The target is a CheY-like chemotaxis protein from Massilia.

Target sequence: MTKTDNAAKKVILVVEDLPFDAEFTLQALEKFEGSVDVDVARDGWDALVLMKQRHFDLILMDLKMPRMDGFETMILMRGYQLQYDVPLIILTNSDLHTDRERARQLGAVDYVHKSGDLARFRSALQATVEKHMRI

Starting minibinder sequence: KIRRRESKSLTPEEAIEILAEEMKNMGKEELKTFEKYIKADKDASEGGESIFSAILQIIEKLLQ

Here is the predicted structure of the unmutated complex.
Amino acid sequence: MTKTDNAAKKVILVVEDLPFDAEFTLQALEKFEGSVDVDVARDGWDALVLMKQRHFDLILMDLKMPRMDGFETMILMRGYQLQYDVPLIILTNSDLHTDRERARQLGAVDYVHKSGDLARFRSALQATVEKHMRI
Amino acid sequence: KIRRRESKSLTPEEAIEILAEEMKNMGKEELKTFEKYIKADKDASEGGESIFSAILQIIEKLLQ
């Protein structure tokens, strides 16, 4: 019992527009029940407004979203100096090395490929969360 | 079950208004840095130009 048992739970922001993708991500995060709360934003606009309103401990964000995609969101996060010291992990189906390099240049610290194999996605996401967030 | 909270979906007009109001609280050097980041990435960007054009117009007005 050396951890601060009364500390507020960590909060993860999930930015994904598709209900299936959001649910798969949340199911993977169930491993951390008791340690995390999750806010869900449906696009970059909603995410930016939430980031102005509260601090997050980890951000999981899709690249392909309507209205405002993940790249545009990261550019505006940088301009507003929002969450700049918070790990941001990209979730994407993209196989393009240029997409991954651009996301890293904009501040992403890791990348999880959304594959058709849900067990592999769950394991990769969980490992990435553990790598970047102390639970 | 982990606790989850869904954000309220905003219209683009509502989102732009909130974000523009936050820019009014930024200092001029912060706004110039913001403008620099957008312009640097716009040169390499694909299809997001109308969003960044709107944001740039707001920044330029605030810097006047």
């Amino acid at each position: 019992m050396t951890k601060t048992d009364n500390a507020a739970k960590k909060v993860i922001l999930v930015v994904e527009d598709l209900p299936f993708d959001a649910e798969f991500t949340l199911q993977a995060l169930e491993k951390f029940e008791g340690s995390v709360d999750v806010d869900v934003a449906r696009d970059g606009w909603d995410a930016l407004v939430l980031m102005k309103q509260r601090h997050f401990d980890l951000i999981l964000m899709d690249l392909k979203m309507p209205r405002m995609d993940g790249f545009e969101t990261m550019i505006l996060m940088r301009g507003y100096q929002l969450q700049y010291d918070v790990p941001l992990i990209i979730l994407t189906n993209s196989d393009l090395h240029t997409d991954r390099e651009r996301a890293r240049q904009l501040g992403a610290v890791d990348y999880v490929h959304k594959s058709g194999d849900l067990a592999r996605f769950r394991s990769a996401l969980q490992a990435t969360v553990e790598k970047h967030m102390r639970i | 079950k982990i606790r989850r909270r869904e954000s309220k979906s905003l219209t683009p007009e509502e989102a732009i208004e909130i974000l523009a109001e936050e820019m009014k609280n930024m200092g001029k050097e912060e706004l110039k840095t913001f403008e620099k980041y957008i312009k640097a990435d716009k040169d390499a960007s694909e299809g997001g130009e109308s969003i960044f054009s709107a944001i740039l117009q707001i920044i330029e007005k605030l810097l006047q």

All structures and outcomes described here are computed predictions, and none has been tested in the laboratory.

The first variant makes the change M26P in a binder loop, where methionine rests against the target's Y80. The change is predicted to impair binding. The proline variant cannot be placed on the target with confidence, so its contacts are unknown. Proline may lack the reach to cover Y80, or it may strain the loop. M26 stays.

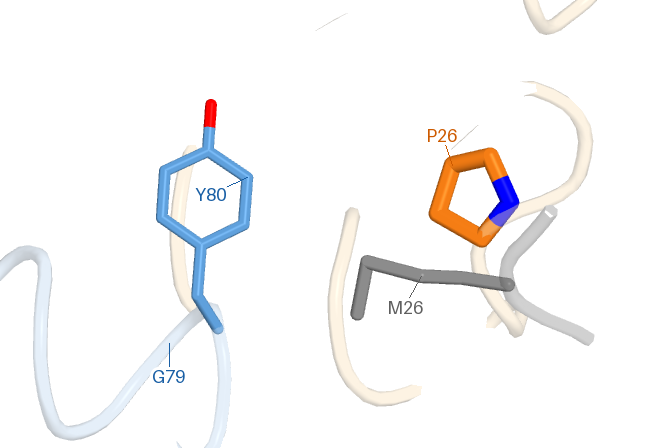
M26P beside target G79 and Y80, with the old side chain gray, the new one orange and target residues blue. Dashes in these pictures mark polar contacts in a single prediction; the description keeps to bonds found in a majority of the models.

F52N alters the binder's third helix, where phenylalanine lies against target E72, I75 and L76. This variant ranks lower and is set aside. It also yields no reliable pose, but a small polar amide is probably a poor substitute for a ring covering the hydrophobic I75 and L76.

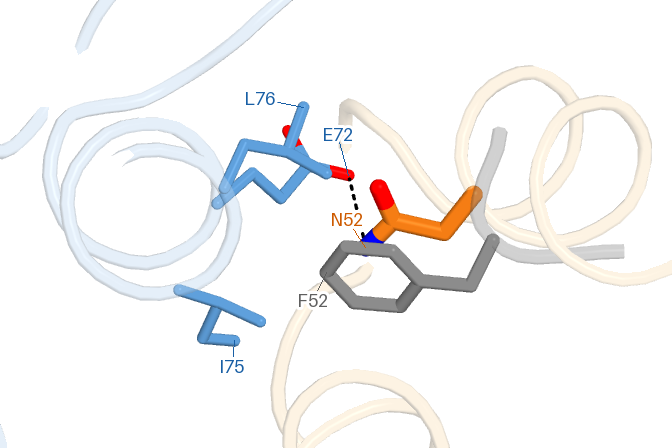
F52N with target E72, I75 and L76.

G47H adds a side chain at a binder loop position that only grazes target E72. The modelled interaction gets stronger, and H47 is carried forward. The histidine contacts target P66, R67 and E72, and hydrogen-bonds to E72 and the R67 backbone. Nearby, binder S45 gains a hydrogen bond to E72 and the backbone of binder A44 gains one to target R102, while binder P12 meets target W45. A ring that offers both surface and hydrogen bonds seems to anchor this loop.

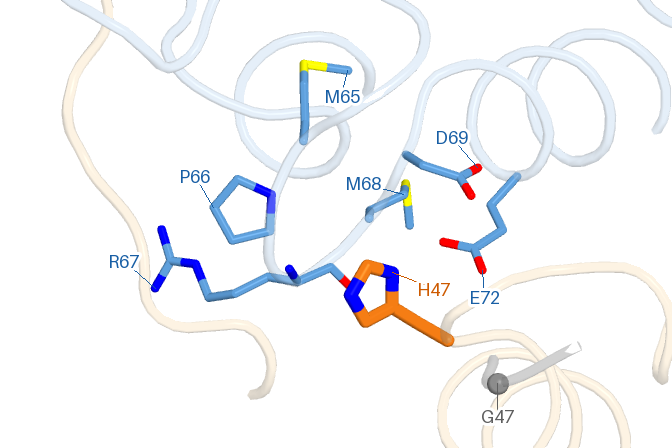
G47H, with the old binder overlaid on the new pose, among target M65, P66, R67, M68, D69 and E72.

Near the binder's N terminus, I2L replaces an isoleucine that touches target L29, E30, E33 and V38. The change is predicted to be neutral, so I2 remains. Leucine keeps L29, V38 and a backbone hydrogen bond to E30, but its side chain leaves both glutamates, and binder R3 loses a salt bridge to target D37. The retained hydrophobic contacts may matter most here.

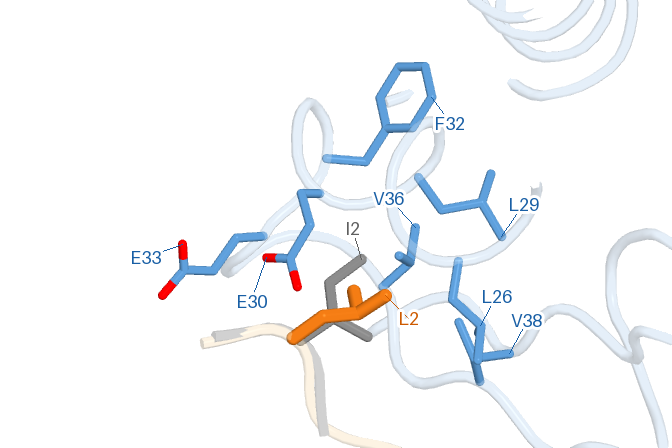
I2L near target L26, L29, E30, F32, E33, V36 and V38.

E30Q removes a charge from the binder's second helix, where glutamate only brushes target Q81. The variant ranks about level with the best design so far and is not kept. Glutamine does contact Q81 and hydrogen-bond to it, but such a bond may be worth little where water can serve both partners equally well.

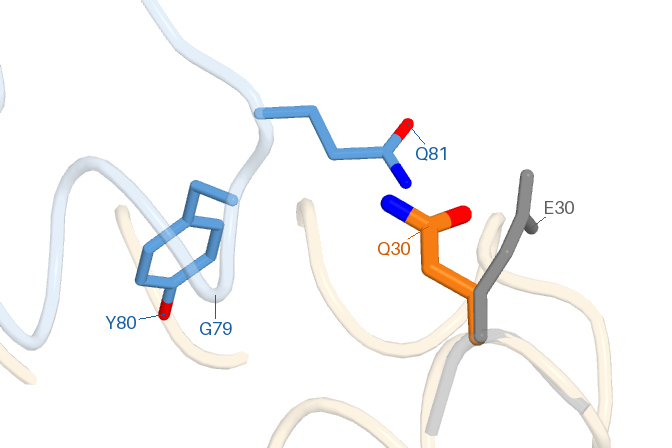
E30Q with target G79, Y80 and Q81.

L10Y changes the loop before the binder's first helix. Leucine touches target V49, and its backbone hydrogen-bonds to target D46. The change is predicted to improve binding, and Y10 joins H47. Tyrosine preserves those contacts and also lies against D46, while its backbone adds a bond to target R67. The broad ring probably covers this surface more fully.

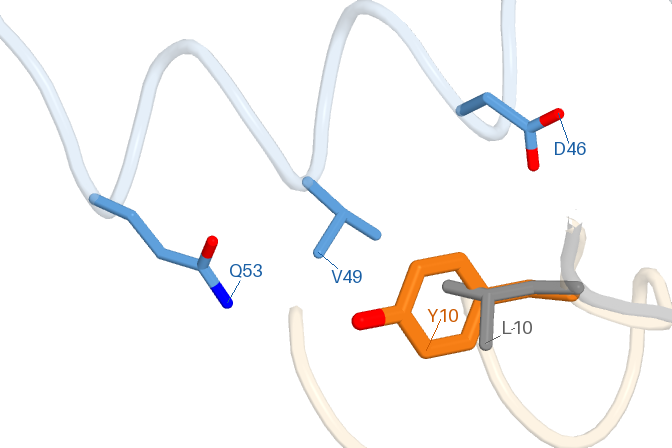
L10Y with target D46, V49 and Q53.

I18G strips a side chain from the binder's first helix, where isoleucine sits against target V49. The variant ranks far worse and is discarded. Glycine loses V49 and only skims target K52. Binder L19 also loses target L48, and binder E22 loses its salt bridge to K52. The likely cost is twofold: glycine leaves a hydrophobic gap, and its flexibility can loosen the helix that positions its neighbours.

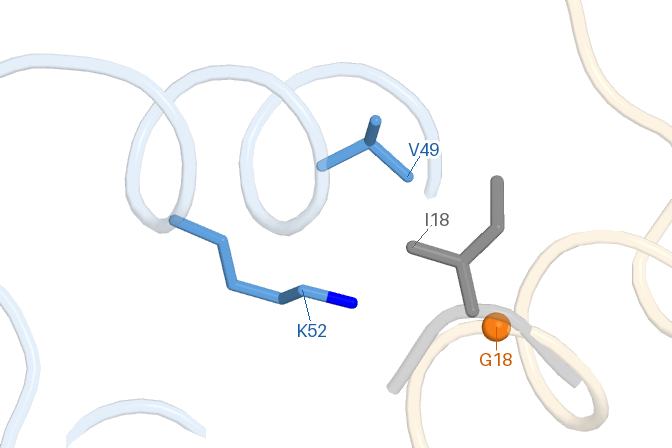
I18G with target V49 and K52.

Y10M revisits the binder tyrosine that lies over target D46 and V49. The modelled interaction gets weaker, so Y10 stays. Methionine keeps V49 and the backbone bonds to D46 and R67, but its side chain, like the original leucine's, does not rest on D46. Both comparisons suggest that the ring offers something these aliphatic side chains do not.

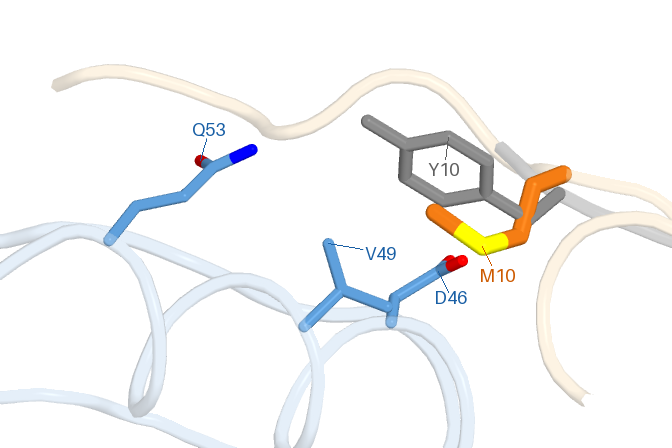
Y10M with target D46, V49 and Q53.

E6Q falls in the binder's short strand, where glutamate touches target V40 and forms a salt bridge with target R42. Predicted binding is essentially unchanged, and E6 is retained. Glutamine gives up the salt bridge but keeps V40 and hydrogen-bonds to its backbone, while binder R4 no longer sits near the like-charged R42. These effects may cancel.

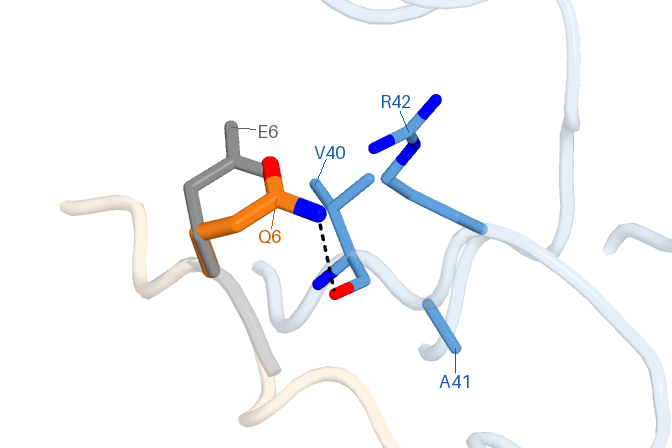
E6Q with target V40, A41 and R42.

E46M replaces a binder loop glutamate that sits close to the like charge of target D69 and makes a backbone hydrogen bond to target E72. The change is predicted to be neutral and is not adopted. Methionine removes the repulsion, but it loses the hydrogen bond and hardly reaches either residue, which may leave no net gain.

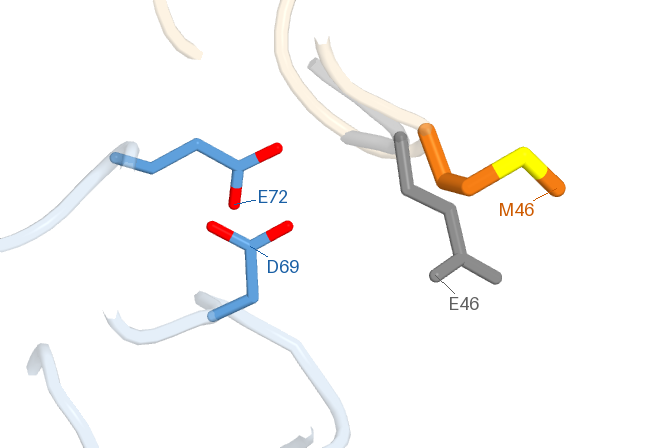
E46M with target D69 and E72.

H47N changes the binder histidine that contacts target P66, R67 and E72 and hydrogen-bonds to the last two. The variant ranks lower, so H47 stays. Asparagine makes only glancing contact with these residues and target M65, and the hydrogen bonds disappear. Since both glycine and asparagine fare worse, the site seems to need histidine's size and geometry as well as its polarity.

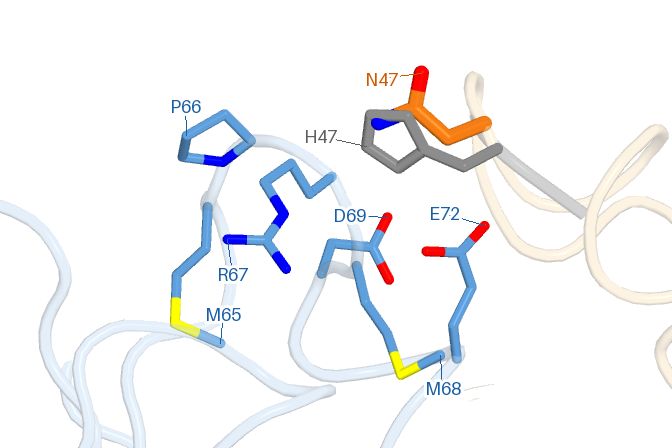
H47N among target M65, P66, R67, M68, D69 and E72.

In the binder's second helix, F34L replaces a ring that spans target L76, G79 and Y80. The change is predicted to be deleterious, and F34 is retained. Leucine keeps G79 and Y80 but loses L76, and binder L19 loses target L48. The smaller side chain probably underfills this hydrophobic patch.

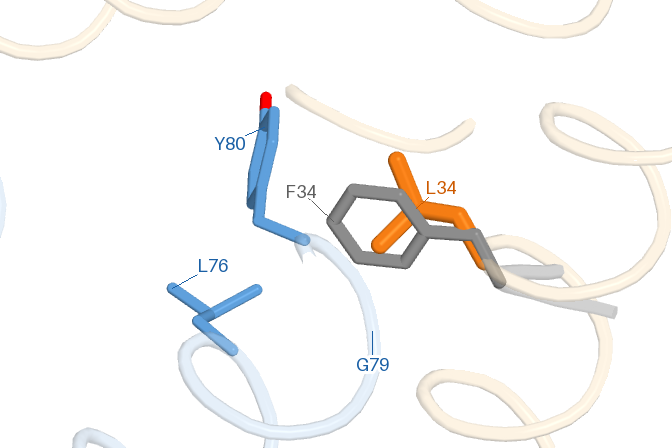
F34L with target L76, G79 and Y80.

I55V trims a residue in the binder's third helix that, in the best design so far, has only marginal contact with target L76 and Y80. The variant ranks higher, and V55 is carried forward with Y10 and H47. Valine is just as marginal, skirting those residues and target W45, so its own contacts do not explain the result. Binder Y37 now reaches target G79 and binder I2 reaches target V36, which might reflect a small resettling of the binder.

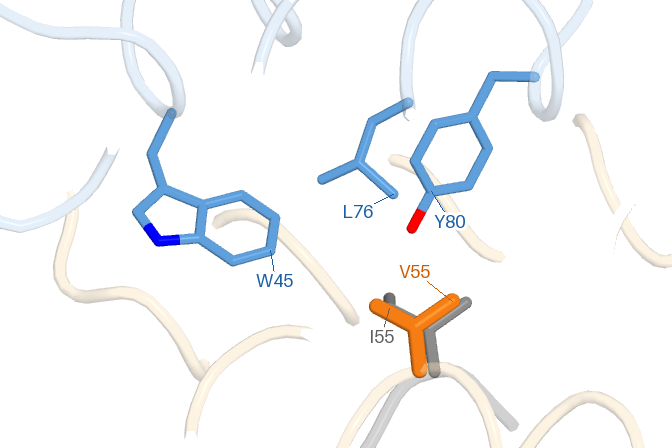
I55V with target W45, L76 and Y80.

I51N puts a polar side chain in the same binder helix, where isoleucine contacts target W45 and M68. The change is predicted to be beneficial, and N51 is kept. Asparagine retains both contacts and adds hydrogen bonds to target W45, E72 and the R67 backbone, while binder I38 now meets target L76. Burying an amide usually costs energy, but here it finds polar partners that isoleucine cannot satisfy. That probably distinguishes this site from the more hydrophobic one facing binder position 52.

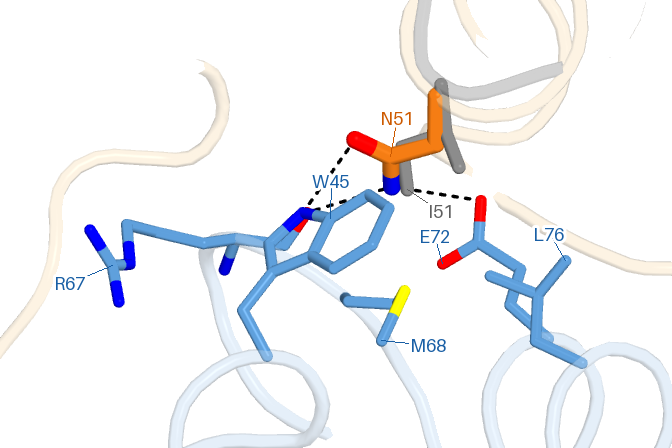
I51N with target W45, R67, M68, E72 and L76.

R3K exchanges one positive residue for another near the binder's N terminus. Arginine touches target D37 and pairs backbone to backbone with target V38. The modelled interaction is about as strong as before, and R3 remains. Lysine reproduces both contacts, as expected for a similar side chain at a position held partly by its backbone.

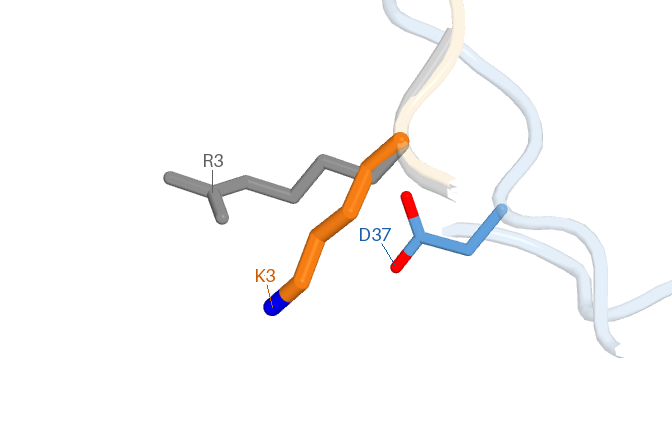
R3K with target D37.

K8E reverses the charge of a binder loop residue that scarcely reaches target D46. The variant ranks about the same, so K8 stays. Glutamate is similarly remote from D46, probably too far away for its charge to matter.

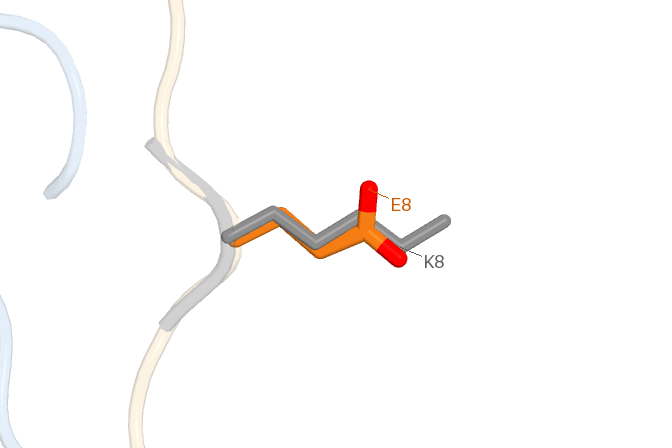
K8E, with no target residue close enough to be drawn.

The best design overall combines L10Y, G47H, I51N and I55V. It ranks far better than the starting design, and its interface is predicted with confidence.

Final sequence: KIRRRESKSYTPEEAIEILAEEMKNMGKEELKTFEKYIKADKDASEHGESNFSAVLQIIEKLLQ

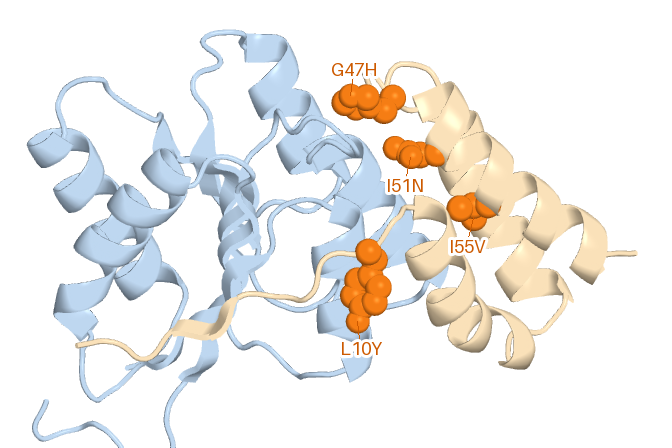
The whole final complex, with the target pale blue, the binder pale orange and side chains that differ from the start shown as orange spheres.

The predictions favor a binder that covers the target's hydrophobic helical surface with substantial side chains. Aromatic rings suit binder position 34, against target L76, G79 and Y80, and position 52, against I75 and L76. Tyrosine at binder position 10 and isoleucine at 18 cover target V49, and methionine at 26 covers Y80. At binder position 55, the smaller valine is preferred to isoleucine.

Beside this surface, the predictions favor polar groups that fit specific partners. Binder N51 bonds to target W45, E72 and the R67 backbone. Binder H47 lies against target P66 and R67, and in the final model it bonds to the P66 backbone. The binder's N-terminal segment pairs with the target strand at V38 and V40 through its backbone and tolerates the conservative changes tried, while altering the charge at binder positions 6, 8, 30 or 46 makes little predicted difference. The changes to avoid are glycine at 18, proline at 26, and replacement of the rings at 10, 34, 47 and 52 with the non-aromatic side chains tried there.